The target was the toxin ParE1.

Target sequence: MRKPKYKLELLTPAQRELEEIALVHMELVGVESARKITDRIYNALDHLRSHPNMGIACIDKMLRSESYRMLICGHYLCFYRLLGETIFVYHIVDGRANYTRLLADLPMQGESND

Starting nanobody (VHH) sequence: EVQLVESGGGLVQAGGSLRLSCAASGFIDSMDFMGWYRQAPGKQRVVVASIRGKSLTLYANSVKGRFTISRDNAKNTVYLQMNSLKPEDTAVYYCARGKGNSNTANASWGQGTQVTVSS

This is the structural model for those sequences.
């Protein structure tokens, strides 16, 4: 199997959000549900390593100008952008929840990816 | 195609500990799913613990707090530290590697290692 072209990193907020999604599924349904949802999200993210533009450009003009894209995975939204050879995943959120406050934390031109 | 070899099983008294290892013979992508499953006699093979990416770990409720999965990517090895073992942990333990959805039909499996916990 060919290696993917790009690297992918889940930044700390996205990693914690994915862990929270897993915990909710574990508590409400069980370990197999938690595994299925996290597998679905990870597999979608993994495809970005070969197809970085498969997400949609953000509707918000400021985010779009900074090359942020949104990958839709069921009702979860993964916010990411490609910088150099690395895809940085900034947030993984429930699209049914009020996530707009989290988007205010996204780095803009010249800011750190922390 | 990778080959997986489990080791570290054996006979242990209740309350004891074992550390299982799963060595892979080929490249394991850091994004790959790795997991431990177990099958007791007459029962279906069920997930015990899994790890994906750097640190996303999941545990069955029956082992949470007692078992710890970890990986050493430099050694292509996944571990299962099993503490406070109970007779109901008796089973054949299998290491699995998957690249896709949670469907285990496409996973690579080891041959298994027996864990027996005596009272």
């Amino acid at each position: 199997m060919r290696k993917p072209k790009y690297k992918l990193e889940l930044l700390t907020p996205a990693q914690r959000e994915l862990e929270e999604i897993a915990l909710v599924h574990m508590e409400l349904v069980g370990v197999e549900s938690a595994r299925k949802i996290t597998d679905r999200i990870y597999n979608a993210l993994d495809h970005l390593r070969s197809h970085p533009n498969m997400g949609i450009a953000c509707i918000d003009k400021m985010l779009r100008s900074e090359s942020y894209r949104m990958l839709i995975c069921g009702h979860y939204l993964c916010f990411y952008r490609l910088l150099g050879e690395t895809i940085f995943v900034y947030h993984i959120v429930d699209g049914r929840a009020n996530y707009t406050r989290l988007l205010a934390d996204l780095p803009m031109q010249g800011e750190s990816n922390d | 195609e990778v080959q997986l070899v489990e080791s570290g099983g054996g006979l242990v008294q209740a309350g004891g500990s074992l550390r299982l290892s799963c060595a892979a013979s080929g490249f394991i992508d850091s994004m790959d799913f790795m997991g431990w499953y177990r099958q007791a006699p007459g029962k279906q093979r069920v997930v015990v613990a899994s790890i994906r990416g750097k640190s996303l770990t999941l545990y069955a409720n029956s082992v949470k707090g007692r078992f710890t999965i970890s990986r050493d990517n430099a050694k292509n090895t996944v571990y299962l530290q099993m503490n406070s073992l109970k007779p109901e942990d008796t089973a054949v333990y299998y290491c699995a590697r998957g690249k896709g959805n949670s469907n285990t039909a496409n996973a690579s499996w080891g041959q298994g290692t027996q864990v027996t916990v005596s009272s």

Every complex described here was modeled, and every binding outcome was predicted from those models rather than measured.

## Candidate 1: L56→Y

L56, in the binder's CDR2, rested against target residues L18, E19, T38 and Y42. With L56→Y, the candidate came out far behind in the prediction, and the starting design remained the incumbent. The variant could not be placed reliably on the target, possibly because an aromatic ring fitted poorly where leucine had sat.

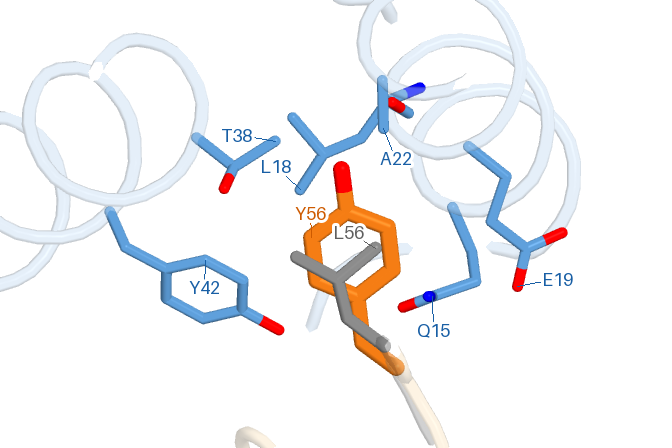
L56→Y laid onto the earlier design's pose, with the old side chain in gray, the new one in orange, and target residues including L18, E19, T38 and Y42 in blue. Here and below, any dashes link polar atoms that lie close in one sampled model; the text goes by what most predictions agree on, which may be fewer bonds.

## Candidate 2: L56→W

L56→W put tryptophan in place of the same leucine, against target L18, E19, T38 and Y42. Predicted affinity was far lower than the incumbent's. Again no trustworthy binding arrangement emerged, suggesting that a hydrophobic side chain also needed the appropriate size and shape here.

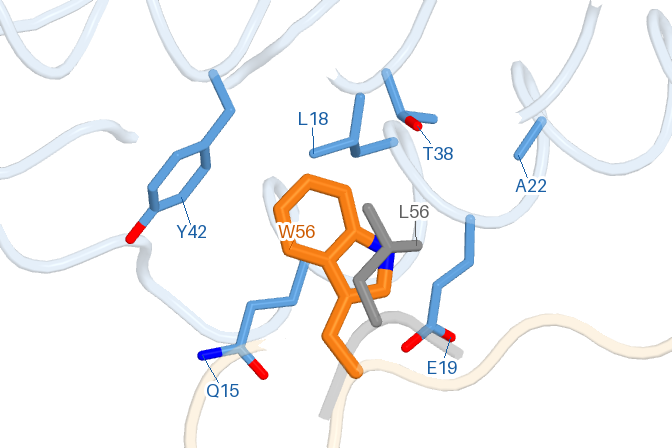
L56→W with target Q15, L18, E19, A22, T38 and Y42.

## Candidate 3: G100→A

G100→A added a methyl group to a CDR3 glycine whose backbone hydrogen-bonded to target N43. The candidate ranked about level with the incumbent and was not kept. A100 touched target D46 instead, and binder N101 gained a hydrogen bond to that aspartate, while binder S102 lost its backbone bond to target R35. The gains and losses may have canceled.

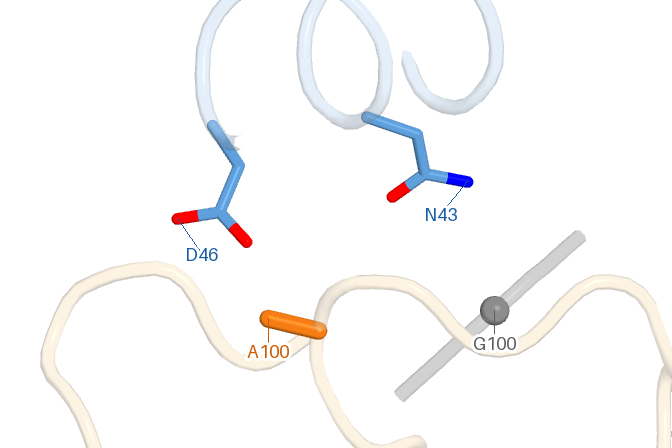
G100→A near target N43 and D46, with the old binder laid onto the new pose.

## Candidate 4: G100→D

G100→D gave an acidic side chain to that glycine, which had reached target N43 through its backbone. This candidate came out ahead in the prediction and became the incumbent.

D100 hydrogen-bonded to target N43, although it lay near the like charge of target D39. Binder M31 gained contact with target L45, binder V47 with target R35, and binder S55 formed a hydrogen bond to target E19. Binder F33 lost its packing and S102 its backbone bond with target R35, and binder R52 lost its bond to target N43. The benefit may have come from this broader resettling as much as from the aspartate's own bond.

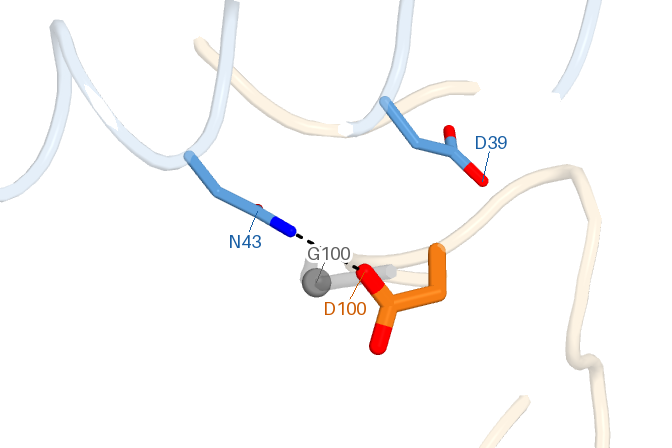
G100→D near target D39 and N43, with the old binder laid onto the new pose.

## Candidate 5: L56→M

In the new incumbent, binder L56 touched target L18, E19 and T38. The mutation L56→M ranked lower. Methionine kept target L18 and E19 but traded T38 for Y42; binder S55 lost its bond to target E19, while binder R52 regained its bond to target N43. A flexible, unbranched chain probably filled the site less snugly than leucine.

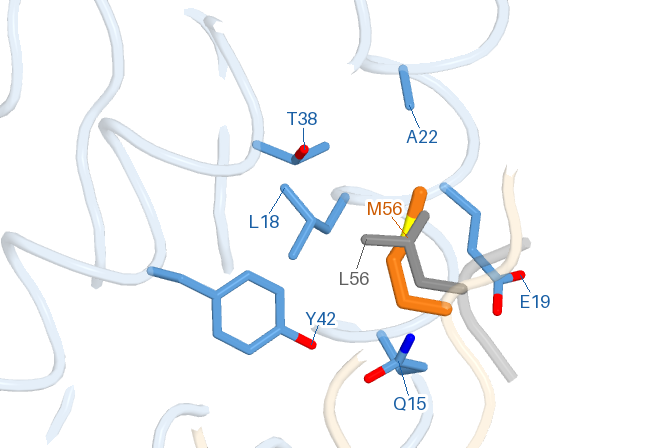
L56→M among target L18, E19, T38 and Y42.

## Candidate 6: K54→D

K54→D reversed the charge of a CDR2 lysine that only grazed target Q15. Predicted affinity fell, so the lysine stayed. D54 made no lasting contact with the target, and the hydrogen bond from binder S55 to target E19 disappeared. An added negative charge may have been unwelcome on a loop so near that glutamate.

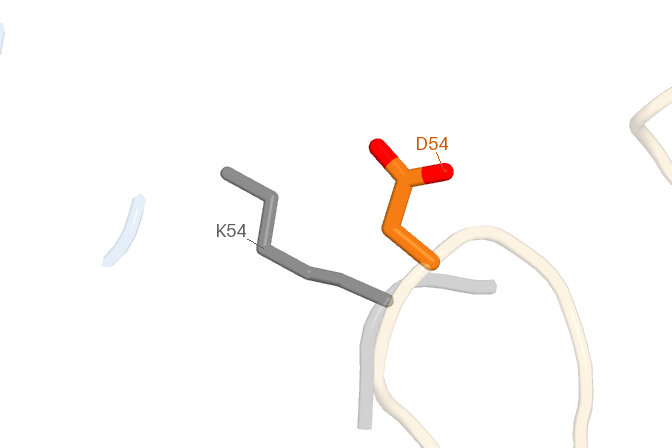
K54→D, with no target residue close enough to be drawn.

## Candidate 7: L58→E

Binder L58, in CDR2, lay against target A34 and R35, and L58→E introduced an acid there. The candidate ranked far below the incumbent. Although glutamate could in principle pair with arginine, the modeled complex was too uncertain to show contacts. The leucine had probably served as a nonpolar cover for the alanine and the hydrocarbon part of the arginine.

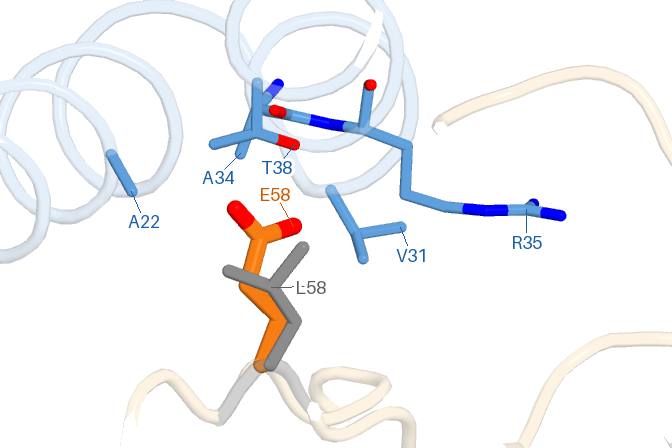
L58→E laid onto the earlier design's pose, near target V31, A34, R35 and T38.

## Candidate 8: N101→W

N101→W replaced a CDR3 asparagine that made backbone hydrogen bonds with target R35 and D39, and whose side chain both touched and hydrogen-bonded to R35. It came out behind in the prediction. W101 lay against target R35 and T38 and kept the backbone bond to D39, but its hydrogen bonding to R35 was gone, as was that of binder framework residue Y37. The added bulk apparently did not repay the lost polar contacts.

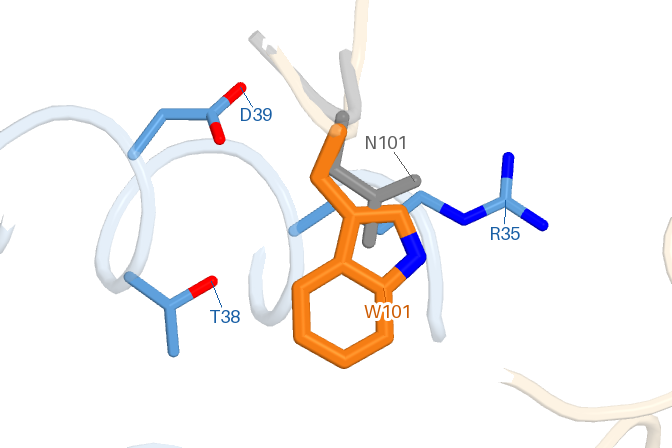
N101→W beside target R35, T38 and D39.

## Candidate 9: M31→W

M31, in the binder's CDR1, nestled among target L8, Y42, L45, D46 and R49. Enlarging it through M31→W lowered predicted affinity. Tryptophan lost contact with target D46, kept the others and reached nothing new. Methionine's flexible chain may have followed this surface better than a rigid ring could.

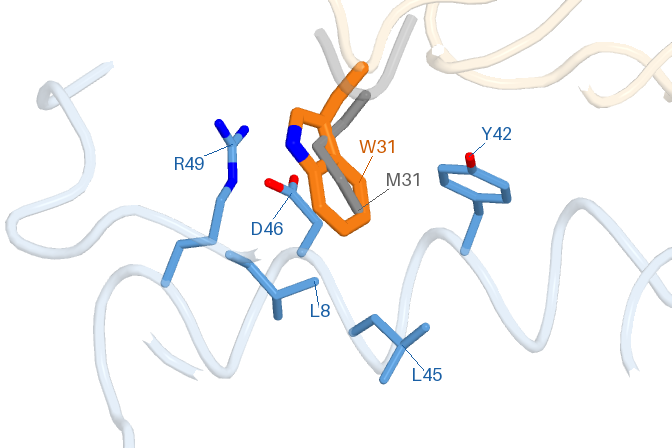
M31→W among target L8, Y42, L45, D46 and R49.

## Candidate 10: N101→Q

N101→Q added a methylene to the CDR3 asparagine that hydrogen-bonded to target R35 and D39. The candidate ranked higher, making G100→D/N101→Q the incumbent.

Q101 lay against both target residues and kept the backbone bond to D39, while its side chain now hydrogen-bonded to D39 instead of R35. Binder K99 gained a backbone bond to target N43 as binder D100 lost its own bond there. Target R35 also lost its hydrogen bond with binder Y37 and its packing with binder S102. The longer reach probably let the neutral amide engage target D39 well enough to outweigh these losses.

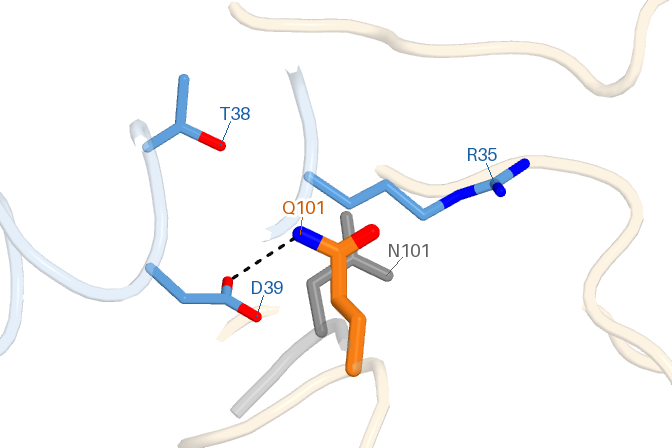
N101→Q beside target R35, T38 and D39.

## Candidate 11: L56→T

L56→T put a smaller, polar residue where the binder's leucine met target L18, E19, T38 and Y42. The prediction placed it behind the incumbent. T56 hydrogen-bonded to target Q15 and Y42, and binder R52 gained a backbone bond to Y42, but of the leucine's packing partners only Y42 remained. The new bonds seemed a poor exchange for nonpolar coverage.

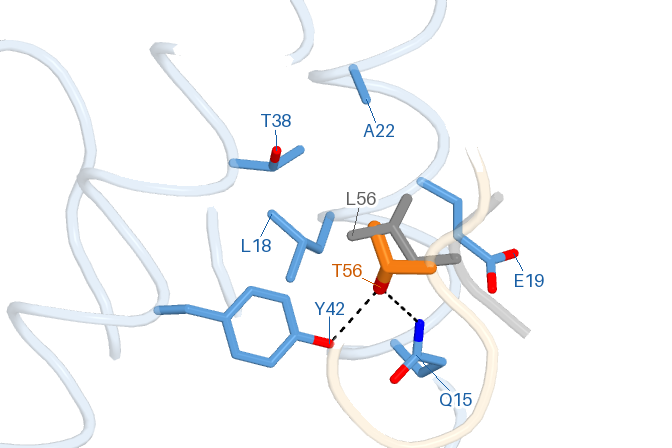
L56→T with target Q15, L18, E19, T38 and Y42.

## Candidate 12: L58→V

L58→V shortened the binder side chain covering target A34 and R35 while keeping it hydrophobic. Predicted affinity dropped sharply. Valine still touched target R35 but no longer reached A34. In CDR3, D100, Q101 and S102 gained hydrogen bonds to target N43, T38 and D39 respectively, and K99 lost its backbone bond to N43. Leucine's reach toward the alanine appeared to matter more than these additions.

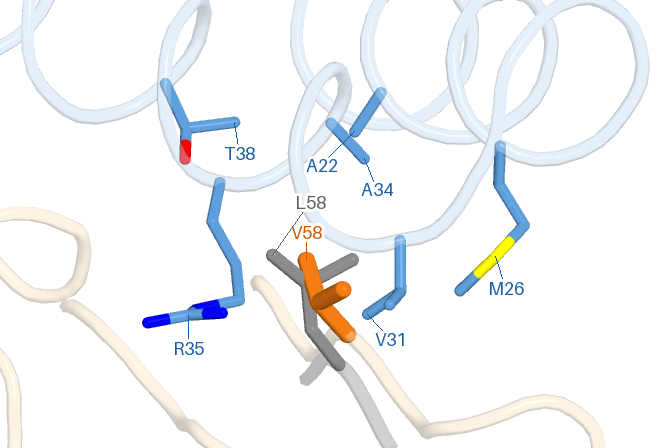
L58→V near target M26, V31, A34 and R35.

## Candidate 13: L58→A

L58→A cut the same leucine, against target A34 and R35, back to a methyl group. This candidate came out far behind in the prediction. It had no dependable placement on the target, consistent with the loss of a nonpolar anchor that alanine was too short to replace.

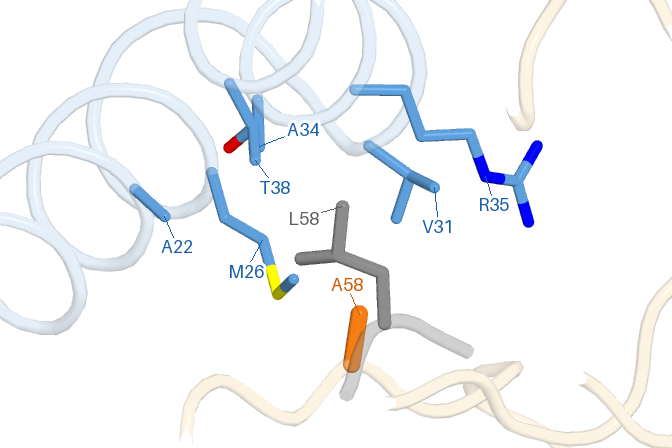
L58→A near target A22, M26, A34 and R35.

## Candidate 14: Q101→K

Binder Q101 touched target R35 and hydrogen-bonded to target D39, and Q101→K made it positively charged. The result ranked far lower than the incumbent. K101 only brushed target D39 and N43, and binder K99 lost its salt bridge to target D46. Repulsion from target R35 may have unsettled the loop.

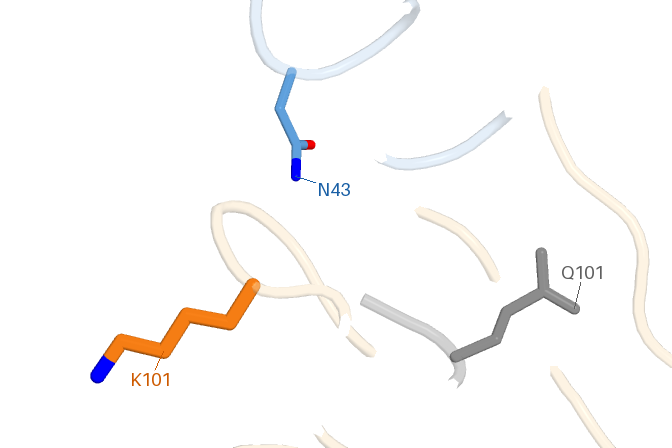
Q101→K near target N43, with the old binder laid onto the new pose.

## Candidate 15: L56→Y

L56→Y recurred on the G100→D/N101→Q background, where the leucine contacted target L18, E19, T38 and Y42. Predicted affinity was much lower. This time the tyrosine could be placed: it touched target L18, E19, A22 and T38 and hydrogen-bonded to T38, but lost Y42.

Binder D100 and S102 gained bonds to target N43 and D39 respectively. Meanwhile binder S55 lost its bond to target E19, binder K99 its backbone bond to target N43, and binder Q101 its packing against target D39. Accommodating the ring seemed to disturb contacts well beyond CDR2.

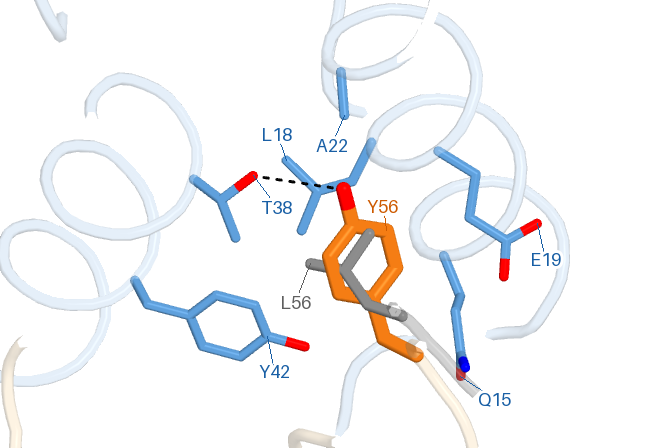
L56→Y among target L18, E19, A22, T38 and Y42.

## Candidate 16: Q101→R

Q101→R exchanged the binder's amide, which lay against target R35 and hydrogen-bonded to target D39, for a guanidinium group. The candidate fell far behind in the prediction. Yet R101 kept the packing and the backbone bond and formed a salt bridge with target D39, so the contacts did not explain the drop. As with lysine, positive charge beside target R35 was a possible cause.

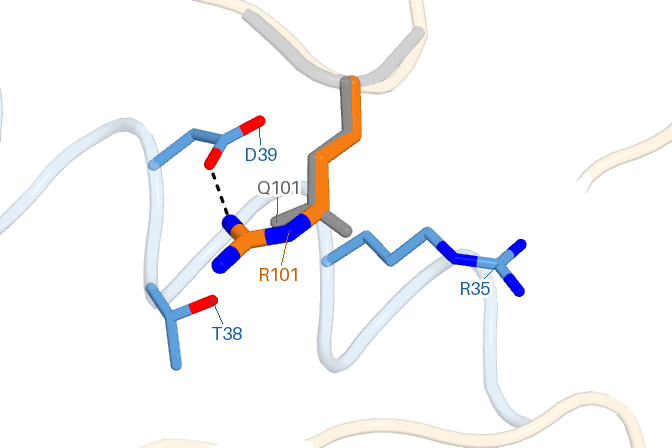
Q101→R beside target R35, T38 and D39.

## Candidate 17: L56→N

L56→N set a polar side chain of roughly leucine's size at the binder position touching target L18, E19, T38 and Y42. It ranked far lower. N56 retained only the contact with target Y42, and binder K99 lost its backbone bond to target N43. Similar size apparently could not substitute for hydrophobic character.

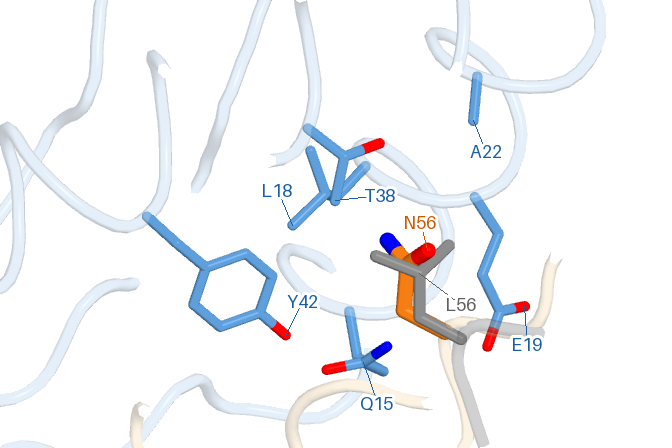
L56→N with target L18, E19, T38 and Y42.

## Candidate 18: D32→Y

D32→Y replaced a CDR1 aspartate that had no persistent contact with the target. Predicted affinity was higher, and D32→Y/G100→D/N101→Q became the incumbent. Y32 rested against target M1, binder K99 gained packing against target N43, and binder D29 no longer sat near the like charge of target D46. The gain could have reflected the new packing, reduced repulsion, or both.

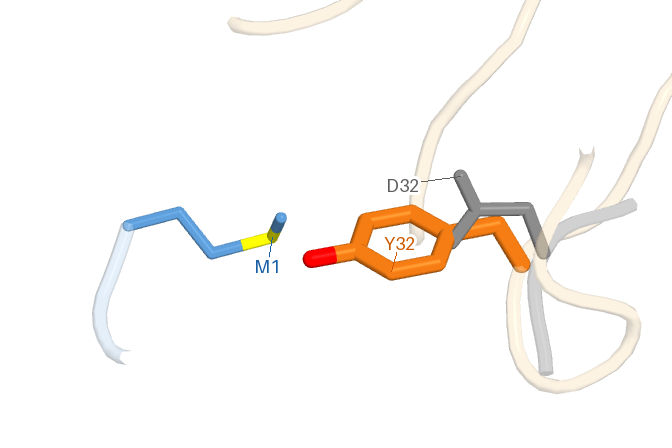
D32→Y beside target M1.

## Candidate 19: K99→Y

K99, in the binder's CDR3, formed a salt bridge with target D46 and met target N43 through packing and a backbone hydrogen bond. K99→Y left the ranking essentially unchanged, and the incumbent stayed. Tyrosine preserved the interactions with target N43 without the salt bridge, suggesting that the charge pair was dispensable.

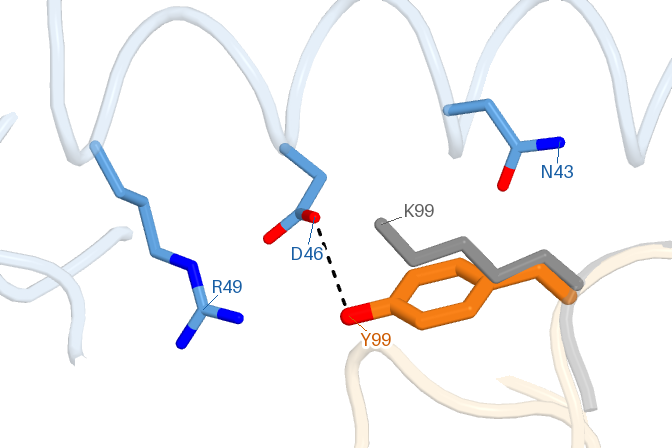
K99→Y near target N43, D46 and R49.

## The resulting design

The best design overall carried D32→Y/G100→D/N101→Q. It ranked far higher than the starting nanobody, and its interface was modeled with confidence.

Final sequence: EVQLVESGGGLVQAGGSLRLSCAASGFIDSMYFMGWYRQAPGKQRVVVASIRGKSLTLYANSVKGRFTISRDNAKNTVYLQMNSLKPEDTAVYYCARGKDQSNTANASWGQGTQVTVSS

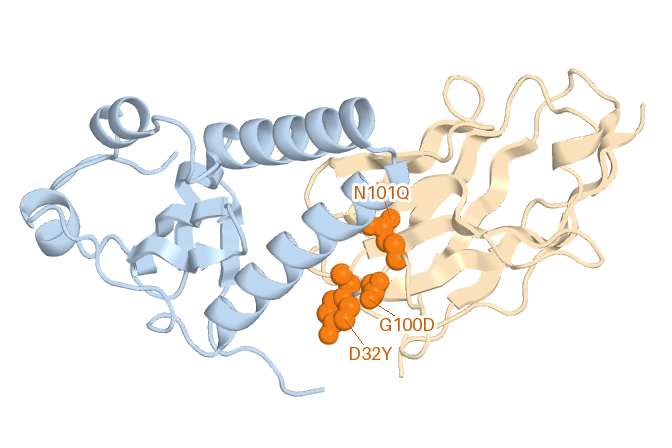
The whole final complex, with the target in pale blue, the binder in pale orange, and the side chains changed by D32→Y/G100→D/N101→Q as orange spheres.

## What the predictions favored

Against ParE1, the predictions favored leucine at both CDR2 anchors: binder L56 against target L18, E19, T38 and Y42, and binder L58 against target A34 and R35. In CDR1, they preferred flexible methionine over tryptophan at position 31, on the target patch around L8, Y42 and L45, and tyrosine over aspartate at position 32, beside target M1.

In CDR3, they favored a neutral glutamine at position 101, long enough to hydrogen-bond to target D39. Aspartate was preferred over glycine at 100, although its final contacts did not show why, and position 99 accepted lysine or tyrosine. The final model also held salt bridges from binder D29 to target R49 and from binder R52 to target D39, and a hydrogen bond from binder S55 to target E19, but those binder positions were never mutated.

The predictions argued against aromatic or polar residues, and even methionine, at binder position 56, and against shorter or acidic residues at 58. They also disfavored aspartate at 54, tryptophan at 31 or 101, and especially a positive charge at 101, even one that paired with target D39.